# Minibinder variants against bacterial aspartate 1-decarboxylase

Target, aspartate 1-decarboxylase: MFRTMLGGKIHRATVTEADLNYVGSITVDQDLLDAAGIYPNEKVAIVNNNNGERFETYTIAGKRGSGVICLNGAAARLVQKGDIVIIMSYVQLSEPEIAAHEPKVVLVDGNNKIRDIISYEPPHTVL

Starting binder: SEEETADLSEEEKKELEEFKEKERRAHRKFAKEHPEQASPQFLRDPFRLQVELMLEIIRKRRQ

Folding the sequences together gives this model.
Amino acid sequence: MFRTMLGGKIHRATVTEADLNYVGSITVDQDLLDAAGIYPNEKVAIVNNNNGERFETYTIAGKRGSGVICLNGAAARLVQKGDIVIIMSYVQLSEPEIAAHEPKVVLVDGNNKIRDIISYEPPHTVL
Amino acid sequence: SEEETADLSEEEKKELEEFKEKERRAHRKFAKEHPEQASPQFLRDPFRLQVELMLEIIRKRRQ
């Protein structure tokens, strides 16, 4: 039996740009993707904390160390520069794999630099 | 498909078709410029996801 589990999460990252004319995707600093265990071209779910939009798109690897979070194509209509987003990947795990599974939750600062990587959010985490 | 878009006005259907053509061009350009990040699956599966997202956007404007 397979269950859908959180694989990785980039928590409360800041949107740096929105580009209506680029291929439908989200461009993410590859350092953030690596930290969250998210592959380039992987499908991700996105929640926009500023406007409540929820959608899915595919990742594109952005320049390492840039802090880039750019929503492209149709998704650019659902964000503004400066919006706070949560980017999540989900994995299908068998029951034995679930027992040992620890999701990678990436906490970032206002410049989208990695502050910490945790396996779950403790109670009262506001970031 | 026509079943998925039966609820759209003629203007909305035109908007969706224009979006699809723009998205096809953008996908081909990306794959040509960034072959290391593009796969055959990327050209097909991302397109369906973008069309579904655009449909959701169009329909939400009615609320």

All structures and binding outcomes described here are computed predictions, not measurements.

## Helix 1 and the target's Tyr22–Gly24 loop

The first variant combines Glu15→Val and Phe30→Trp in the binder's first helix. Glu15 only grazes target Arg77, while Phe30 rests against target Tyr22, Val23 and Ile60. Predicted affinity is about the same, so the starting binder remains the parent sequence. Val15 finds no lasting partner and Trp30 keeps the same neighbors, suggesting that this hydrophobic patch has room for a larger ring.

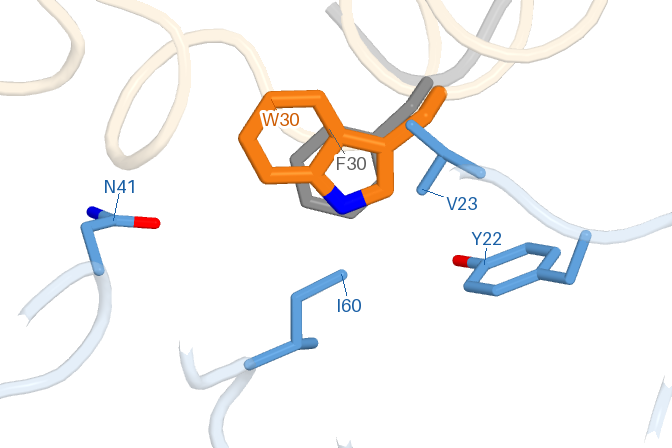
Phe30→Trp beside target Tyr22, Val23, Asn41 and Ile60, with the old side chain gray, the new one orange and target residues blue. Here and below, any dashes link polar atoms that lie close in one sampled model; the text follows the consensus of the predictions, so the two can differ.

Glu23→Leu replaces a binder residue that hydrogen-bonds to the backbone of target Gly24. The calculation strongly disfavors it, and no reliable bound structure emerges. Leucine's side chain cannot hydrogen-bond, so the change probably removes a polar anchor.

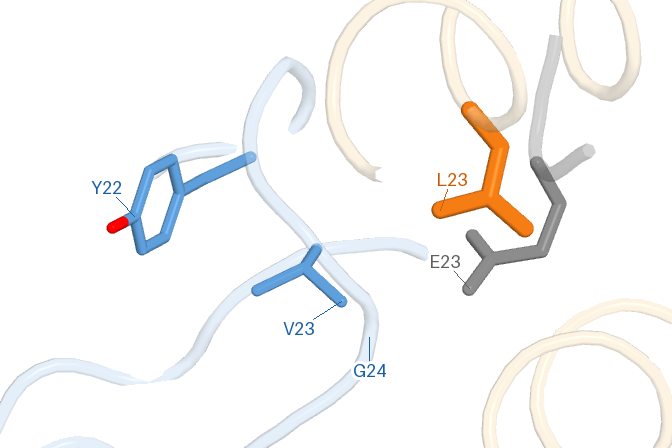
Glu23→Leu near target Tyr22, Val23 and Gly24.

Phe30→Leu comes with Leu49→Tyr. Phe30 covers the Tyr22 patch of the target, and Leu49, in helix 2, lies across target Lys43, Glu56, Thr57 and Tyr58. Predicted affinity is far lower, and the binder's placement becomes uncertain. A smaller side chain at 30 or a bulkier one at 49 could be responsible.

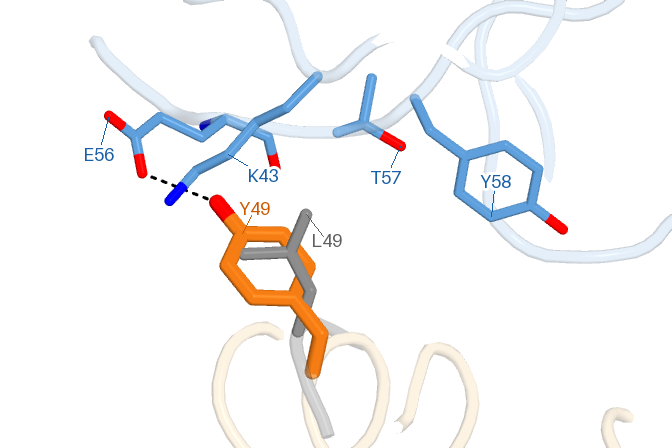
Leu49→Tyr with target Lys43, Glu56, Thr57 and Tyr58.

## Helix 2 and the connecting loop

Gln50→Arg alters a binder residue that sits against target Gly24 and hydrogen-bonds to target Thr57. This variant is heavily disfavored by the calculation. With no dependable model of the complex, the reason is a guess: arginine may be too long, or wrongly charged, for the site.

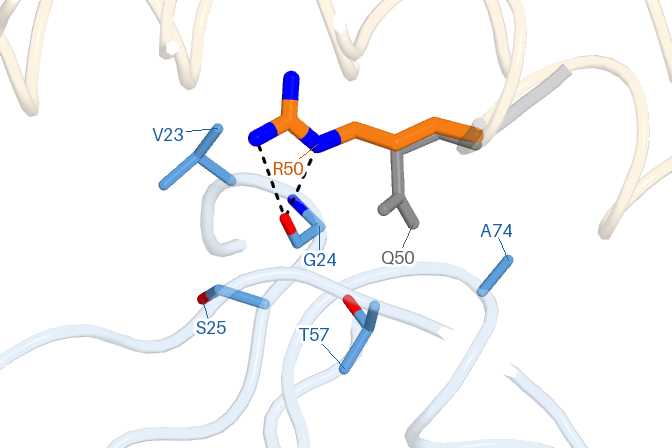
Gln50→Arg among target Val23, Gly24, Ser25, Thr57 and Ala74.

In the loop between the binder's helices, Gln37→Leu replaces a residue that hydrogen-bonds to target Asn41 through its own backbone and also bonds to the backbone of target Ala61. Predicted affinity is essentially unchanged, and the parent sequence stays. Leu37 simply leans on Asn41, so those bonds appear dispensable, or else the packing compensates.

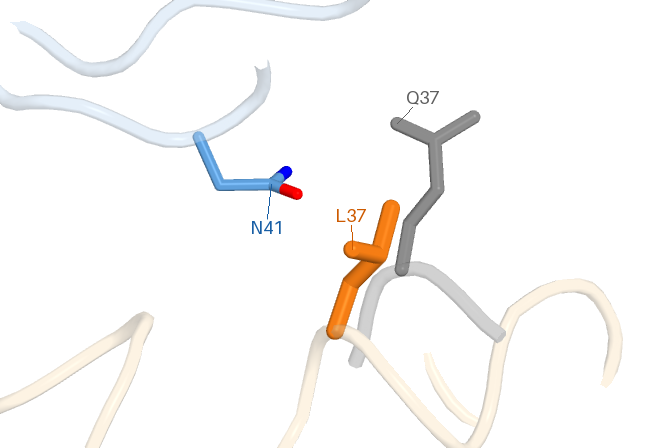
Gln37→Leu beside target Asn41, with the old binder laid onto the new pose.

Leu49→Arg changes only the binder leucine that spans target Lys43 and the Glu56–Tyr58 strand. The result is a much lower predicted affinity. Arg49 loses that packing and brings its positive charge close to Lys43, so repulsion likely adds to the loss of a good hydrophobic fit.

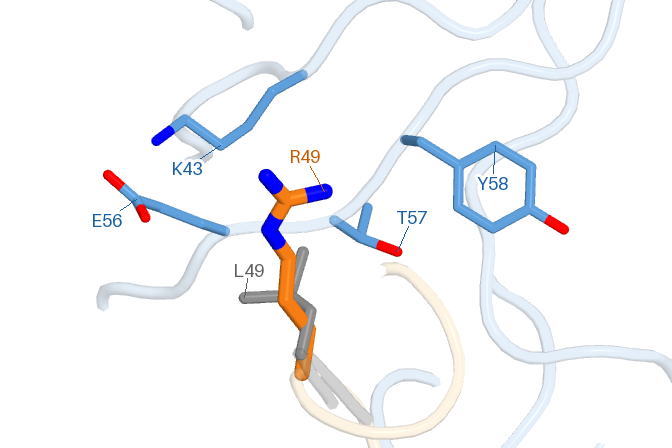
Leu49→Arg with target Lys43, Glu56, Thr57 and Tyr58.

The next variant pairs Phe19→Ala, removing a helix 1 ring that touches target Ala74, with Leu49→Lys at the same strand site. The calculation disfavors the pair by a wide margin and cannot place the binder reliably. Lysine may meet the same problem as arginine, though the missing ring could also matter.

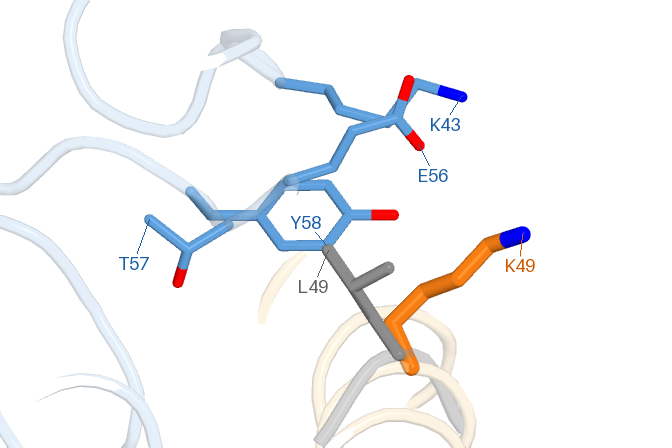
Leu49→Lys with target Lys43, Glu56, Thr57 and Tyr58.

## Target Asn21 and the Ala74–Leu78 helix

Lys22→Phe and Pro46→Gln are made together. Binder Lys22 touches and hydrogen-bonds to target Asn21, and Pro46 in helix 2 rests on target Tyr58. Predicted affinity is higher, and this variant becomes the parent sequence. Phe22 keeps only the packing on Asn21, while Gln46 retains Tyr58 and adds a hydrogen bond to the backbone of target Gly24. Binder Glu33 also gains a bond to target Tyr22, although His27 and Phe30 give up some packing. The Gly24 bond is a plausible source of the gain, but neither change is isolated.

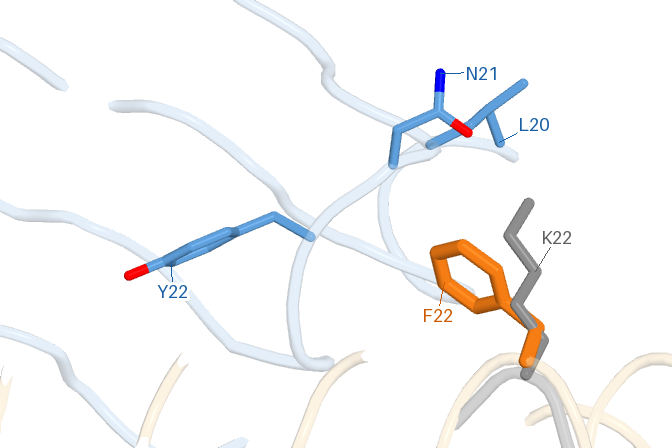
Lys22→Phe near target Leu20, Asn21 and Tyr22.

Leu53→Phe and Met54→Ile alter neighbors in helix 2. Leu53 nestles against target Phe55, Ala74 and Ala75, and Met54 lies along target Arg77. Predicted affinity drops sharply, with no trustworthy bound arrangement. A rigid ring may crowd the leucine's site, or branched isoleucine may lack methionine's flexible reach.

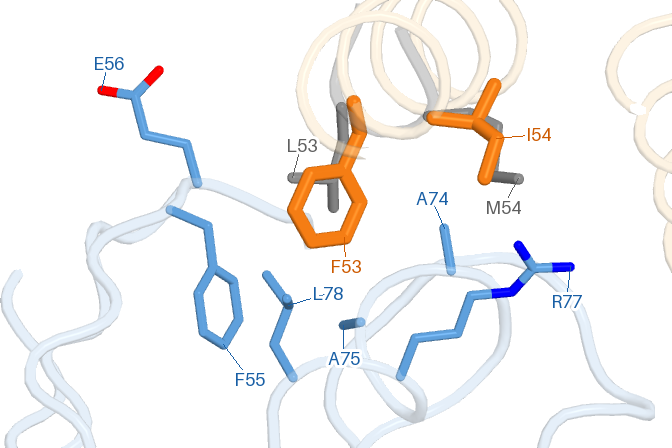
Leu53→Phe and Met54→Ile with target Phe55, Glu56, Ala74, Ala75, Arg77 and Leu78.

Phe42→Leu accompanies Ile57→Tyr. In the parent sequence, Phe42 contacts target Asn41 and Tyr58, and Ile57 contacts target Ala74, Arg77 and Leu78. The calculation strongly disfavors this variant. Leu42 hardly reaches Asn41, and Tyr57 keeps only Arg77. Packing thins at both ends of helix 2, and either loss could explain the result.

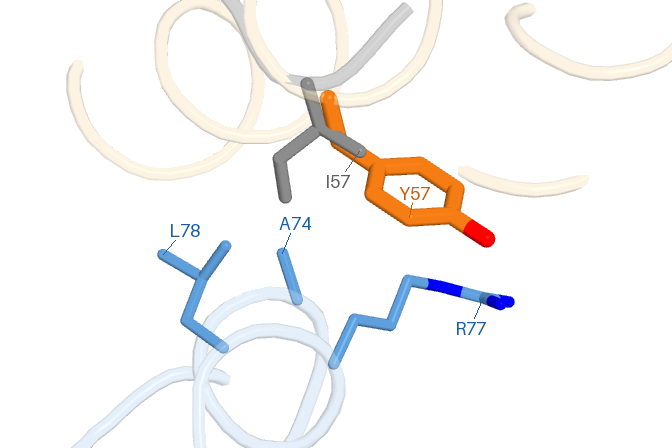
Ile57→Tyr with target Ala74, Arg77 and Leu78.

Phe22→Gln revisits the binder position whose ring rests on target Asn21. It is favored by the calculation and carried forward in the parent sequence. Gln22 hydrogen-bonds to Asn21 and to the backbone of target Leu20, although binder Glu33 loses its bond to target Tyr22. A neutral amide seems to suit this polar stretch of loop better than a ring does.

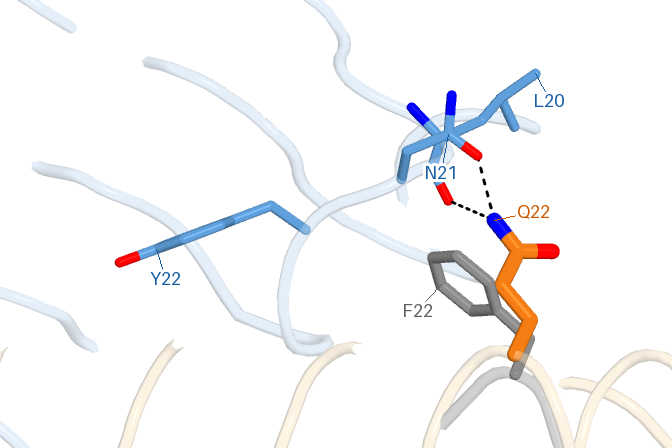
Phe22→Gln near target Leu20, Asn21 and Tyr22.

Phe19→Ile is combined with Gln37→Ser. Binder Phe19 sits on target Ala74, while Gln37 now only brushes target Asn41. Predicted affinity falls. Ser37 hydrogen-bonds to Asn41, but Ile19 leaves Ala74 and scarcely touches target Arg77, and binder Gln50 loses its bonds to target Gly24 and Thr57. Since position 37 tolerates leucine, the lost ring is the likelier cause.

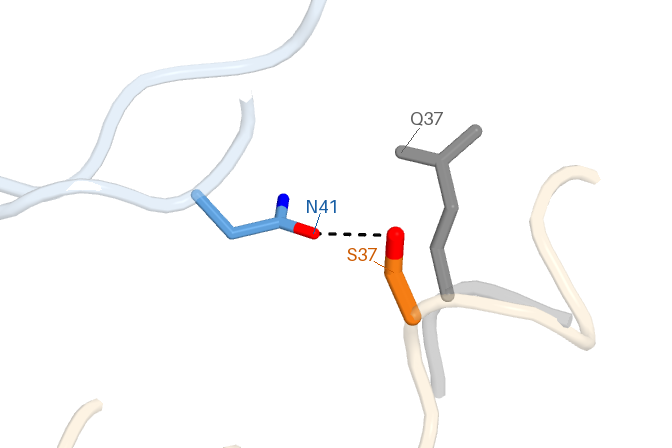
Gln37→Ser beside target Asn41.

Glu23→Ile and Met54→Tyr replace the binder's glutamate bonded to the target Gly24 backbone and its methionine along target Arg77. Predicted affinity is far lower, and the model settles on no convincing complex. The result echoes Glu23→Leu, which also removes that bond, leaving the effect of Tyr54 unknown.

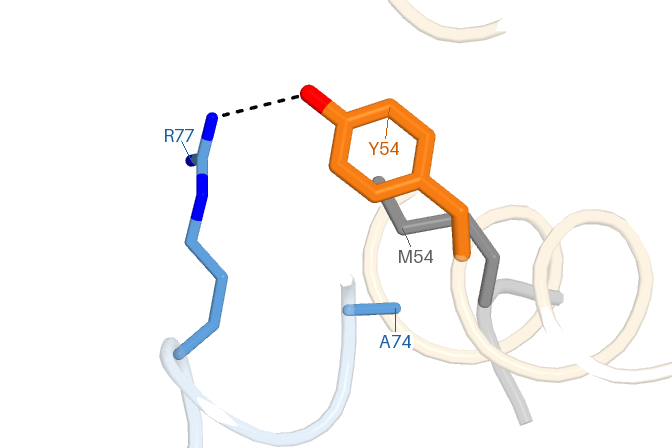
Met54→Tyr with target Ala74 and Arg77.

Phe19→His puts a smaller, polar ring in place of the one on target Ala74. The calculation disfavors the change. His19 hydrogen-bonds to target Arg77 but no longer packs against Ala74, and binder Leu53 shifts from target Phe55 to Leu78. The new bond apparently does not repay the lost hydrophobic contact.

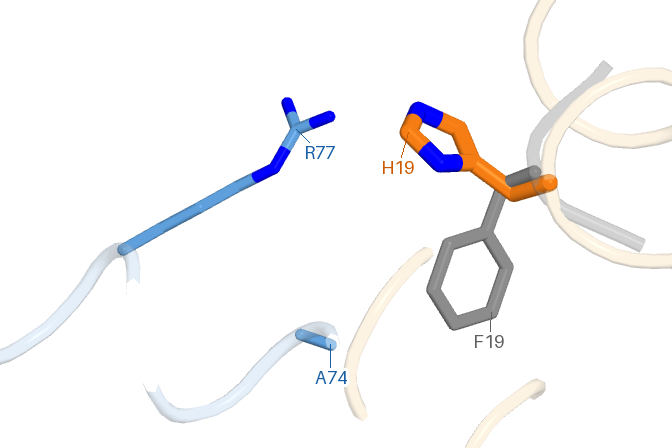
Phe19→His with target Ala74 and Arg77.

## Around target Val23, Gly24 and Ala74

His27→Gln is paired with Gln50→Asp. Binder His27 makes only marginal contact with target Val23, while Gln50 lies against target Gly24 and hydrogen-bonds to its backbone and to target Thr57. Predicted affinity rises, making this the new parent sequence. Gln27 packs against Val23. Asp50 fits between Gly24 and target Ala74, trading the earlier bonds for one to the Ala74 backbone. Binder Phe19 also reaches target Arg77, and Glu33 regains its bond to target Tyr22. A short acid may suit backbone NH groups near the start of the target helix, consistent with the arginine result at 50, but the gain belongs to the pair.

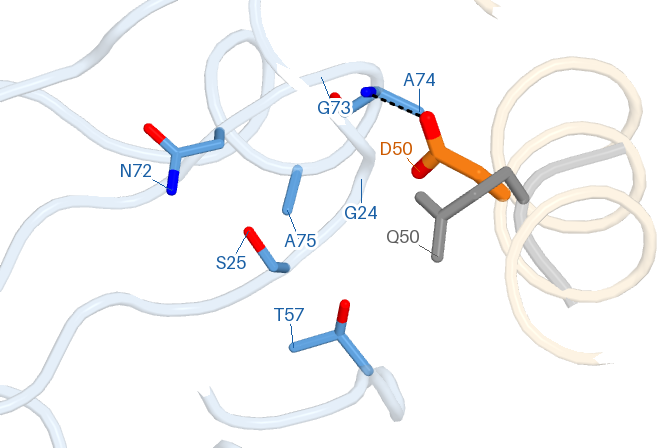
Gln50→Asp among target Gly24, Ser25, Thr57, Asn72, Gly73, Ala74 and Ala75.

Phe19→Thr shrinks the binder side chain that now covers both target Ala74 and Arg77. This variant has a much lower predicted affinity. Thr19 makes no persistent contact with the target, and binder Gln22 loses contacts with target Asn21. Threonine is probably too short to bridge the gap.

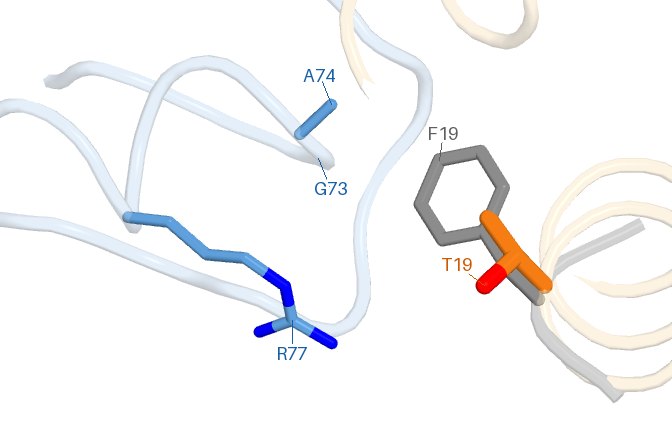
Phe19→Thr with target Gly73, Ala74 and Arg77.

Phe19→Asn offers a small amide to the same surface, target Ala74 and Arg77. It is strongly disfavored by the calculation. Asn19 only skims Arg77, and the bond from binder Glu33 to target Tyr22 disappears. Together with the isoleucine, histidine and threonine variants, this points to a need for a large, flat, nonpolar side chain.

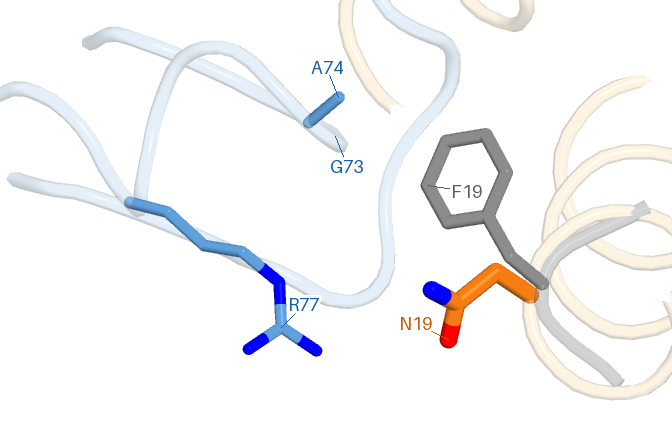
Phe19→Asn with target Gly73, Ala74 and Arg77.

Phe30→Lys comes with Lys60→Val. Binder Phe30 covers target Tyr22, Val23 and Ile60, and binder Lys60 forms a salt bridge with target Glu53. Predicted affinity is lower, so the parent sequence is kept. Lys30 retains only Val23, Val60 has no stable partner, and binder Glu33 and Gln37 lose their hydrogen bonds to the target. Both the reduced hydrophobic cover and the broken salt bridge may contribute.

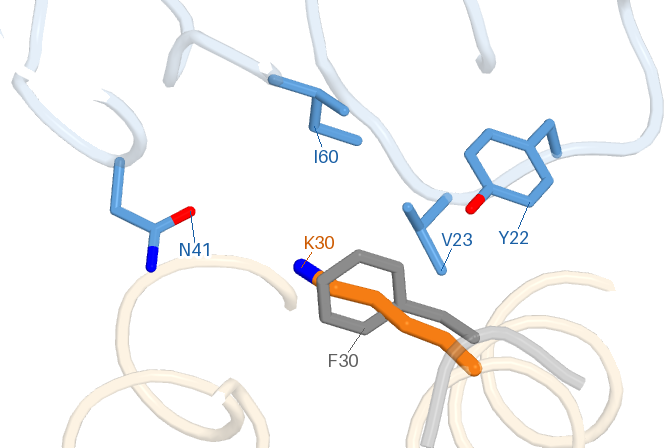
Phe30→Lys with target Tyr22, Val23, Asn41 and Ile60.

## What this target wants from a binder

The best design carries Lys22→Gln, His27→Gln, Pro46→Gln and Gln50→Asp. Its interface is modelled with confidence, and its predicted affinity is far higher than the starting binder's.

Final binder: SEEETADLSEEEKKELEEFKEQERRAQRKFAKEHPEQASPQFLRDQFRLDVELMLEIIRKRRQ

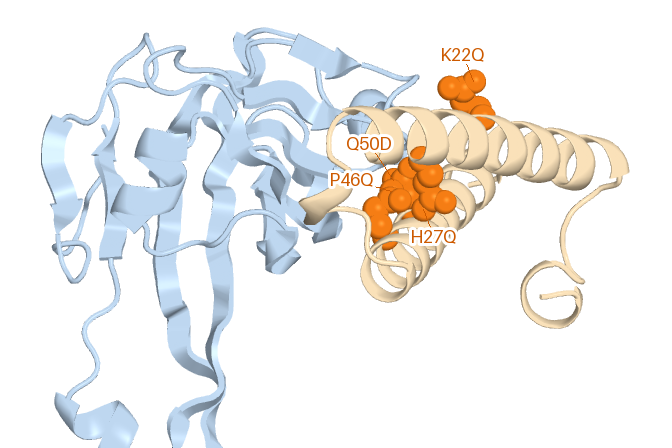
The whole final complex, with the target pale blue, the binder pale orange and side chains that differ from the start as orange spheres.

The predictions favor hydrophobic anchors on both binder helices: phenylalanine at 19 over target Ala74 and Arg77, leucine at 49 across the target strands, and apparently an aromatic ring at 30 over target Tyr22, Val23 and Ile60. Binder Phe42, Leu53, Met54 and Ile57 extend the packing, and Lys60 pairs with target Glu53. These look worth keeping, though each is changed only alongside another residue.

Around the anchors, the predictions favor polar side chains that reach the target's backbone: binder Gln22 at target Asn21, Glu23 and Gln46 at target Gly24, and Asp50 at target Ala74, with Gln27 resting on target Val23. Evidence for positions 27, 46 and 50 comes from paired changes. Binder positions 15 and 37 appear more forgiving.

The calculation disfavors smaller or polar replacements for binder Phe19, aliphatic residues in place of Glu23, arginine at 50, and positive charge at 49, next to target Lys43.